An asparagine sits on a helix of TonB, its polar amide about one turn away from a greasy isoleucine. That helix, with a neighbouring strand and nearby loops, forms the site for a 118-residue nanobody. The structures and binding effects described here are all inferred by computation, not observed in an experiment.

The TonB target: MNRCMLILAVLTVSACSTSSLSKTEQPKPLHQDRPAYPYYALKNRIEGMVKFNFDVDAEGRVSQMRIIESTPDHLFDNAVITAVSKWRFEKGKPANNLPMTVKLKMQK

The starting nanobody: QVQLQESGGGLVQAGGSLRLSCTTSGFTLSDYFASWFRQAPGEEREFVGRISSSSLYIRYADSVKGRFTISRDNAKNTFYLQMNSLKTEDTAVYYCAAEDTYGPRKYWGQGTQVTVSS

Computed backbone of the complex, before any changes:
């Protein structure tokens, strides 16, 4: 009876270990600068966000990018795409469909 | 002075192929997004495709996806639209455009006629 309960507790710990394995497989960012604020949006005090997925290749470069949502529509897309194209990640850990949201907020 | 000029338009049979070029001057194309639009008679200008400065991001209108391919040669200040499996519905004036990364501005070419006959 006590041995069966200990076995069940071990299985629960194994399920938690599955979650941590996904974290160790993702590449660490080495260079991930934010986009420059577009002049039109800065002048008019427009804030927003771009939500996207991206892929990282074995050389640690962003290989593809897919925009899911942007607010305002299109306004920040080009600046975010340009910044993401310069991101760098650790080599040897290619990954697909990594989620990201970039928020464009003005600071006081 | 910024200039964009389309070339390669003409008459082609349905099912055929045509390659458009947009030659640019007065700016460094590698700093710009490049896009194609088209306008059929009596219709509003519609988006065809866009390619980012590094080619990381490419998007097509659903009506041309799988048939059209946008590409760029930044060293030649030129970008292209390869149009395959052409349909009569593709008949339009095709315009190239360059988009400033940090502003709302688009610079437009003069347009080139593409006519697809049955």
């Amino acid at each position: 009876m006590n041995r069966c309960m200990l076995i069940l507790a071990v299985l629960t710990v194994s399920a938690c270990s599955t979650s941590s394995l996904s974290k160790t497989e993702q590449p660490k960012p080495l260079h991930q600068d934010r986009p420059a604020y577009p002049y039109y949006a800065l002048k008019n005090r427009i804030e927003g966000m771009v939500k996207f997925n991206f892929d990282v290749d074995a050389e640690g470069r962003v290989s593809q990018m897919r925009i899911i949502e942007s607010t305002p529509d299109h306004l920040f897309d080009n600046a975010v795409i340009t910044a993401v194209s310069k991101w760098r990640f650790e080599k040897g850990k290619p990954a697909n469909n990594l989620p990201m949201t970039v928020k464009l907020k003005m600071q006081k | 002075q910024v200039q964009l000029q389309e070339s390669g338009g003409g008459l082609v049979q349905a099912g055929g192929s045509l390659r458009l070029s947009c030659t640019t001057s007065g700016f460094t194309l590698s700093d710009y997004f490049a896009s194609w639009f088209r306008q059929a008679p009596g219709e509003e200008r519609e988006f065809v495709g866009r390619i980012s400065s590094s080619s990381l991001y490419i998007r097509y209108a659903d009506s041309v996806k799988g048939r059209f391919t946008i590409s760029r040669d930044n060293a030649k200040n030129t970008f292209y639209l390869q149009m395959n499996s052409l349909k009569t519905e593709d008949t339009a004036v095709y315009y190239c455009a360059a988009e400033d990364t940090y502003g709302p501005r688009k610079y437009w070419g003069q347009g080139t006629q593409v006519t697809v006959s049955s």

Residues are numbered sequentially along each chain, not by an antibody scheme. Each round edits the parent sequence, meaning the best nanobody so far.

Round 1 tries Y102E, which on this prediction would make binding far weaker. In the nanobody's CDR3 loop, Y102 rests against TonB's A36, P38, Y39 and A79, and shares a backbone hydrogen bond with Y39. Glutamate leaves the nanobody without a reliable modelled position, perhaps because a charge is a poor match for this largely nonpolar patch.

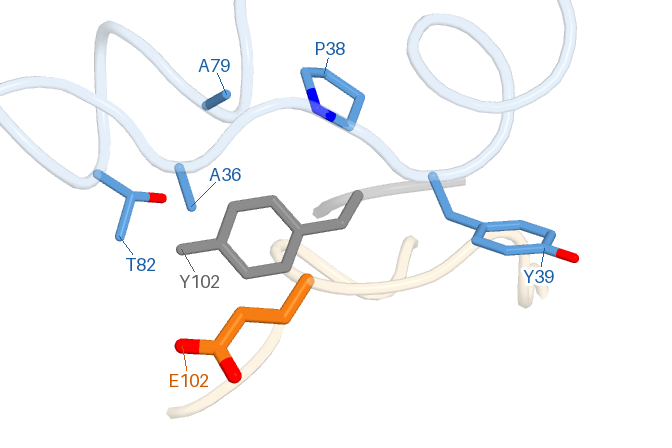
Y102E, with the old side chain in gray, the new one in orange, and TonB's A36, P38, Y39, A79 and T82 in blue. These views use one predicted model apiece and draw its polar contacts as dashes; the text goes by what most predictions agree on, which may be fewer bonds.

Round 2 sets T101N+R105P against the parent sequence, and the better predicted binder is the variant. T101 lies against TonB's N78, whereas N101 contacts T82, hydrogen bonds to it and makes a backbone hydrogen bond with A79. Meanwhile, Y102 lets go of TonB's Y39, and L56 of its V84. Position 105 has no lasting target contact either way, but proline could shape the loop, so neither edit gets sole credit. Both carry forward.

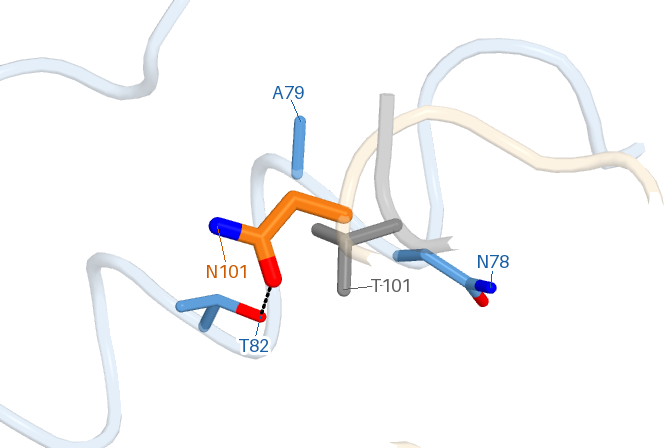
T101N beside TonB's N78, A79 and T82.

For the Y102L variant in round 3, predicted binding deteriorates. Y102 still leans on TonB's A36, while leucine only grazes the stretch from A36 to Y39. Being hydrophobic is apparently not enough here.

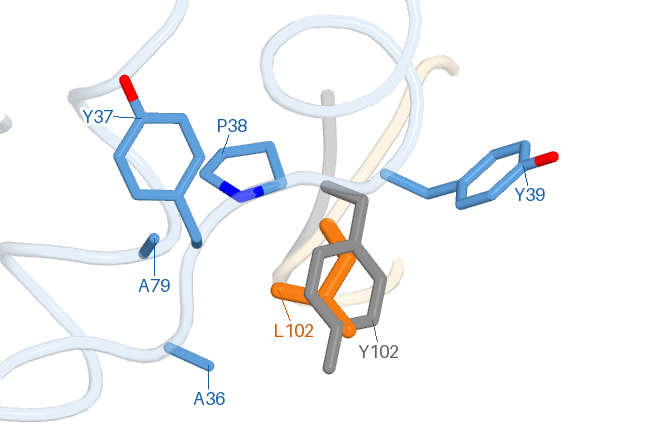
Y102L with TonB's A36 through Y39 and A79.

Round 4 considers Y57I, which is expected to worsen binding greatly. Y57, in CDR2, lies across TonB's I67 on the strand and I81 on the helix. With isoleucine, no convincing complex emerges. A short, branched side chain probably cannot span these residues as a broad ring does.

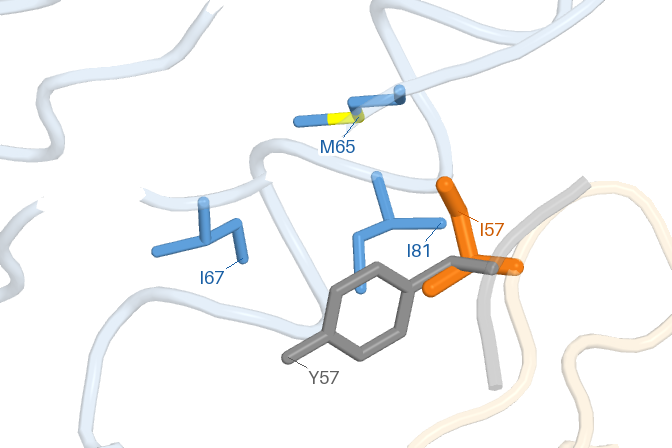
Y57I facing TonB's M65, I67 and I81.

In round 5, Y102G would make binding stronger, according to the prediction. The contact with TonB's A36 goes, and glycine merely brushes P38, Y40 and L75. Next door, N101 trades its backbone hydrogen bond with TonB's A79 for close contact with that residue. These contacts hardly explain a gain, though glycine's backbone freedom may help the loop settle. Y102G joins the parent sequence.

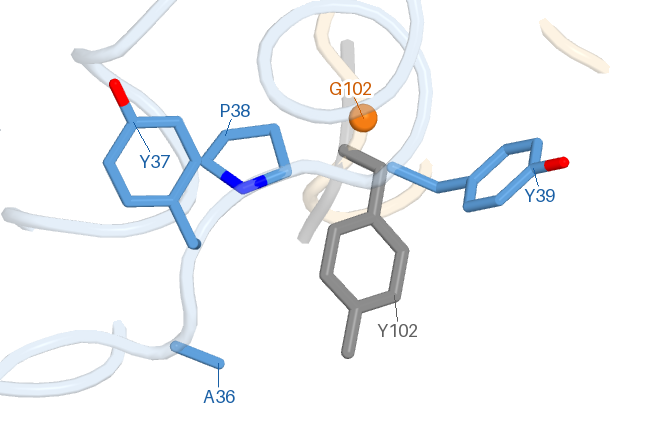
Y102G alongside TonB's A36, Y37, P38 and Y39.

Round 6 compares E99D with the parent sequence, and the parent is by far the better predicted binder. E99 in CDR3 hydrogen bonds to TonB's N78, the helix asparagine. Aspartate keeps the charge but is one carbon shorter, and the variant cannot be placed with confidence, which suggests that reach matters.

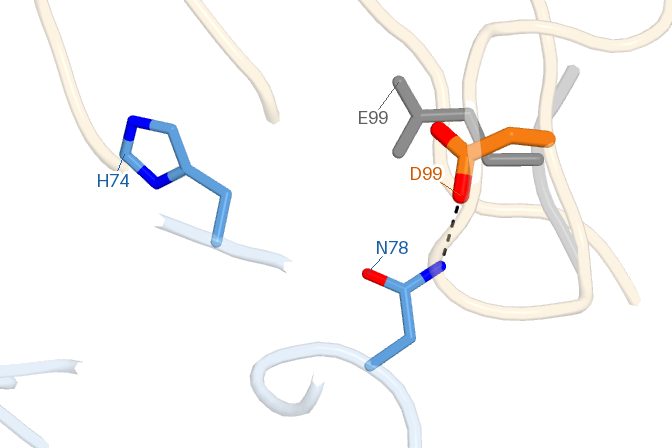
E99D near TonB's H74 and N78.

With G103S in round 7, modelled binding stays about the same. The backbone of G103 hydrogen bonds to TonB's H74, while serine only skims that residue. The bond appears dispensable, but serine offers no clear advantage and is not kept.

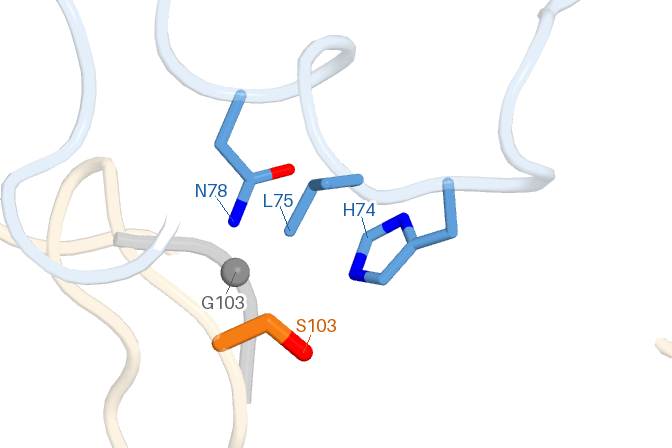
G103S next to TonB's H74, L75 and N78.

Round 8 brings S54T+L56N, a CDR2 pair computed to improve binding. Position 54 stays at the fringe of TonB's S85. L56 sits against TonB's V62 through M65 and S85, whereas N56 hydrogen bonds to S85 and the backbone of V62, and pairs its own backbone with that of M65. An amide plausibly suits the exposed polar groups along a strand, although the gain belongs to the edits together. Both are kept.

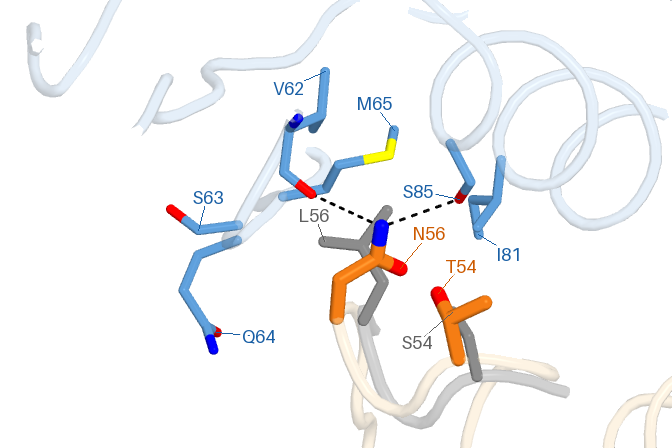
S54T+L56N with TonB's V62 through M65, I81 and S85.

Round 9 tries G103P, and the prediction is stronger binding. In this parent, G103 makes only glancing contact with TonB's H74 and N78. Proline settles against TonB's L75, while N101 loses its hold on T82, hydrogen bond included. The ring gives the target's leucine a nonpolar partner and may also steady the loop. G103P carries forward.

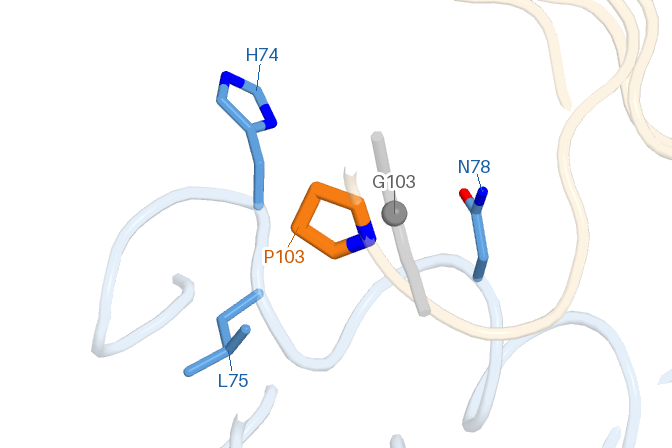
G103P beside TonB's H74, L75 and N78.

Between F33Q+R50F and the parent sequence in round 10, the prediction strongly prefers the parent. F33, in CDR1, covers TonB's N78 and I81, while glutamine instead hydrogen bonds to T82 and the backbone of N78. R50 in CDR2 scarcely meets TonB's H74 and N78, and F50 takes over the contact with N78 and I81. N56 and E99 gain contact with TonB's Q64 and N78, respectively, but D100 loses its backbone hydrogen bond to N78. N101 also comes away from TonB's A79, losing a backbone bond that the parent has regained. Relocating the ring may unseat CDR3, though neither edit can be blamed alone.

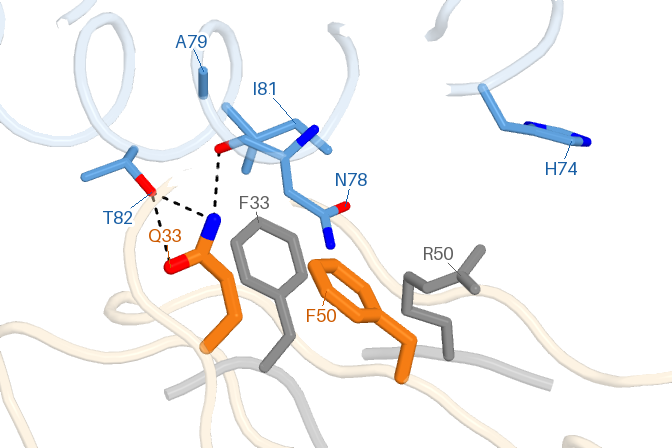
F33Q+R50F with TonB's H74, N78, A79, I81 and T82.

For Y57D+P103Y in round 11, computed binding deteriorates sharply. The parent's Y57 contacts TonB's M65, I67 and I81, and its P103 contacts L75, but the variant has no dependable placement. An acid facing a hydrophobic patch could be responsible, as could a bulky ring replacing the compact proline.

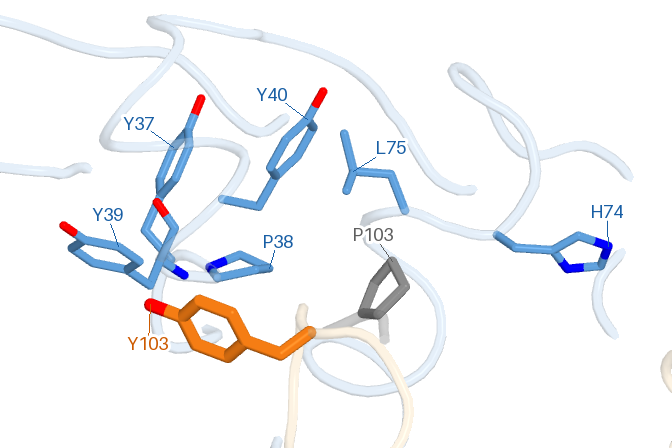
P103Y, with the variant laid onto the earlier design's pose, near TonB's Y37 through Y40, H74 and L75.

Round 12 considers S52R, which is predicted to weaken binding greatly. S52 in CDR2 just reaches TonB's I81, and with arginine the model settles on no clear complex. A faint contact need not mean spare room, and a long, charged side chain may crowd this spot.

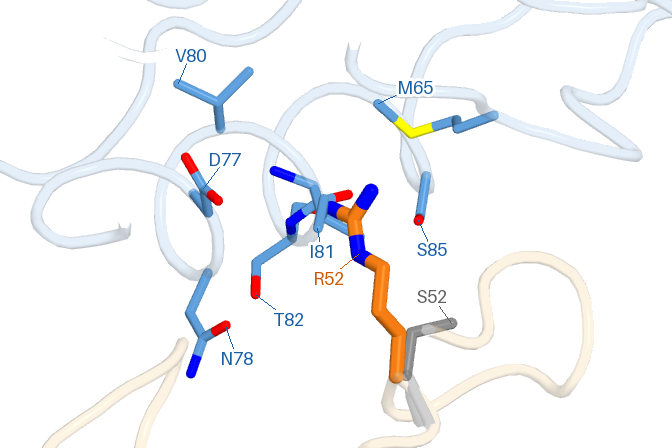
S52R, with the variant laid onto the earlier design's pose, near TonB's M65, N78, I81, T82 and S85.

On the prediction for round 13, N56L would make binding little different. Leucine gives up the hydrogen bonds to TonB's V62, M65 and S85 and again lies along V62 through M65 and S85. Elsewhere, R50 gains contact and a hydrogen bond with TonB's H74, and N101 meets its P38. Polar and nonpolar solutions seem comparable here, which cautions against crediting round 8 to asparagine alone. The parent sequence keeps N56.

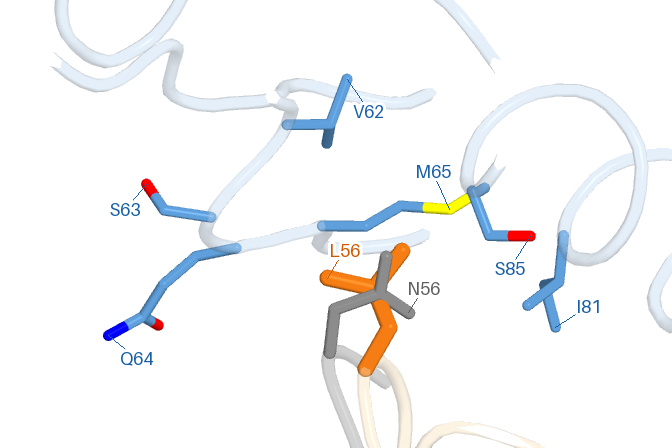
N56L along TonB's V62 through M65, I81 and S85.

Round 14 weighs N56W+G102L against the parent sequence, and the parent is much the better modelled binder. Of asparagine's hydrogen bonds, tryptophan retains the link to TonB's V62, and it presses against V62, M65, I81, V84 and S85. Where G102 hardly engages the target, leucine contacts P38, Y40 and L75. N101 gains contact with TonB's P38 but loses its backbone bond to A79, and Y57 parts from TonB's I67. The added bulk, at either position or both, may displace more useful interactions.

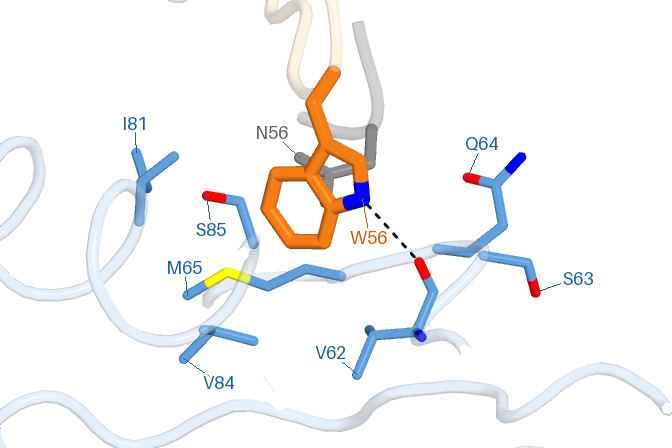
N56W with TonB's V62 through M65, I81, V84 and S85.

With N101F in round 15, expected binding falls steeply. N101 nestles against TonB's A79, hydrogen bonded backbone to backbone, while phenylalanine contacts H74 instead. The ring probably cannot fit where asparagine does, drawing this part of CDR3 off the helix.

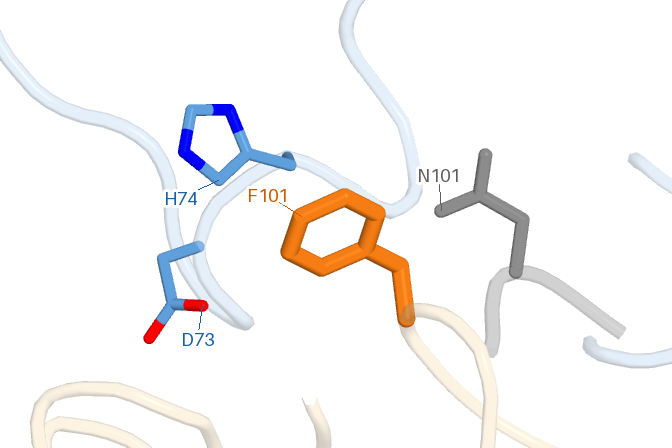
N101F, with the old binder laid onto the new pose, beside TonB's D73 and H74.

Round 16 takes up Y57L, which is computed to make binding far worse. Tyrosine bridges TonB's M65, I67 and I81, and leucine yields no trustworthy arrangement of the two proteins. Together with Y57I, this suggests that the patch needs tyrosine's size and flat shape as well as a nonpolar surface.

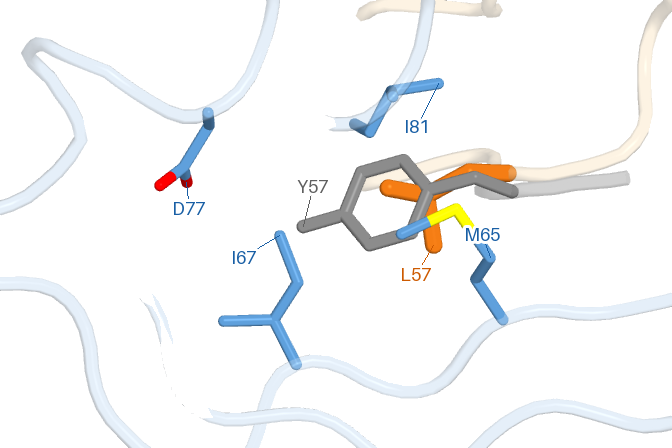
Y57L facing TonB's M65, I67, D77 and I81.

The best design overall is the one from round 9, carrying S54T+L56N+T101N+Y102G+G103P+R105P. It is predicted to bind far better than the start, and its interface is modelled with confidence.

Its sequence: QVQLQESGGGLVQAGGSLRLSCTTSGFTLSDYFASWFRQAPGEEREFVGRISSTSNYIRYADSVKGRFTISRDNAKNTFYLQMNSLKTEDTAVYYCAAEDNGPPPKYWGQGTQVTVSS

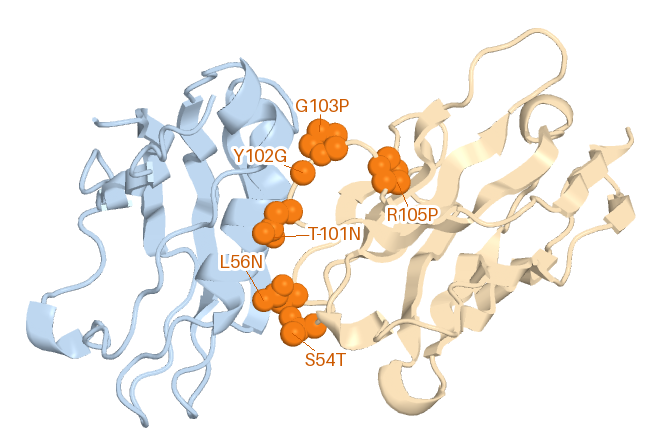
The whole final complex, with TonB in pale blue, the nanobody in pale orange and the side chains that differ from the start as orange spheres.

What the predictions favor against TonB is aromatic cover for its hydrophobic patch and well-placed polar partners along its helix. The nanobody's Y57 spans the target's M65, I67 and I81, with F33 over N78 and I81. The side chain of E99 and the backbone of D100 hydrogen bond to TonB's N78, a modestly sized N101 holds its backbone against A79, and R59 hydrogen bonds to the target's H74. Around these, the favored nanobody residues are glycine at 102, proline at 103 against TonB's L75, and either asparagine or leucine at 56.

The predictions argue against replacing the nanobody's Y57 with an aliphatic residue, shortening E99, or placing arginine at 52, phenylalanine at 101, or glutamate or leucine at 102. They also disfavor moving the aromatic ring from 33 to 50, and enlarging 56 and 102 together. In both cases, new contacts come at the expense of CDR3's modelled backbone grip on the helix.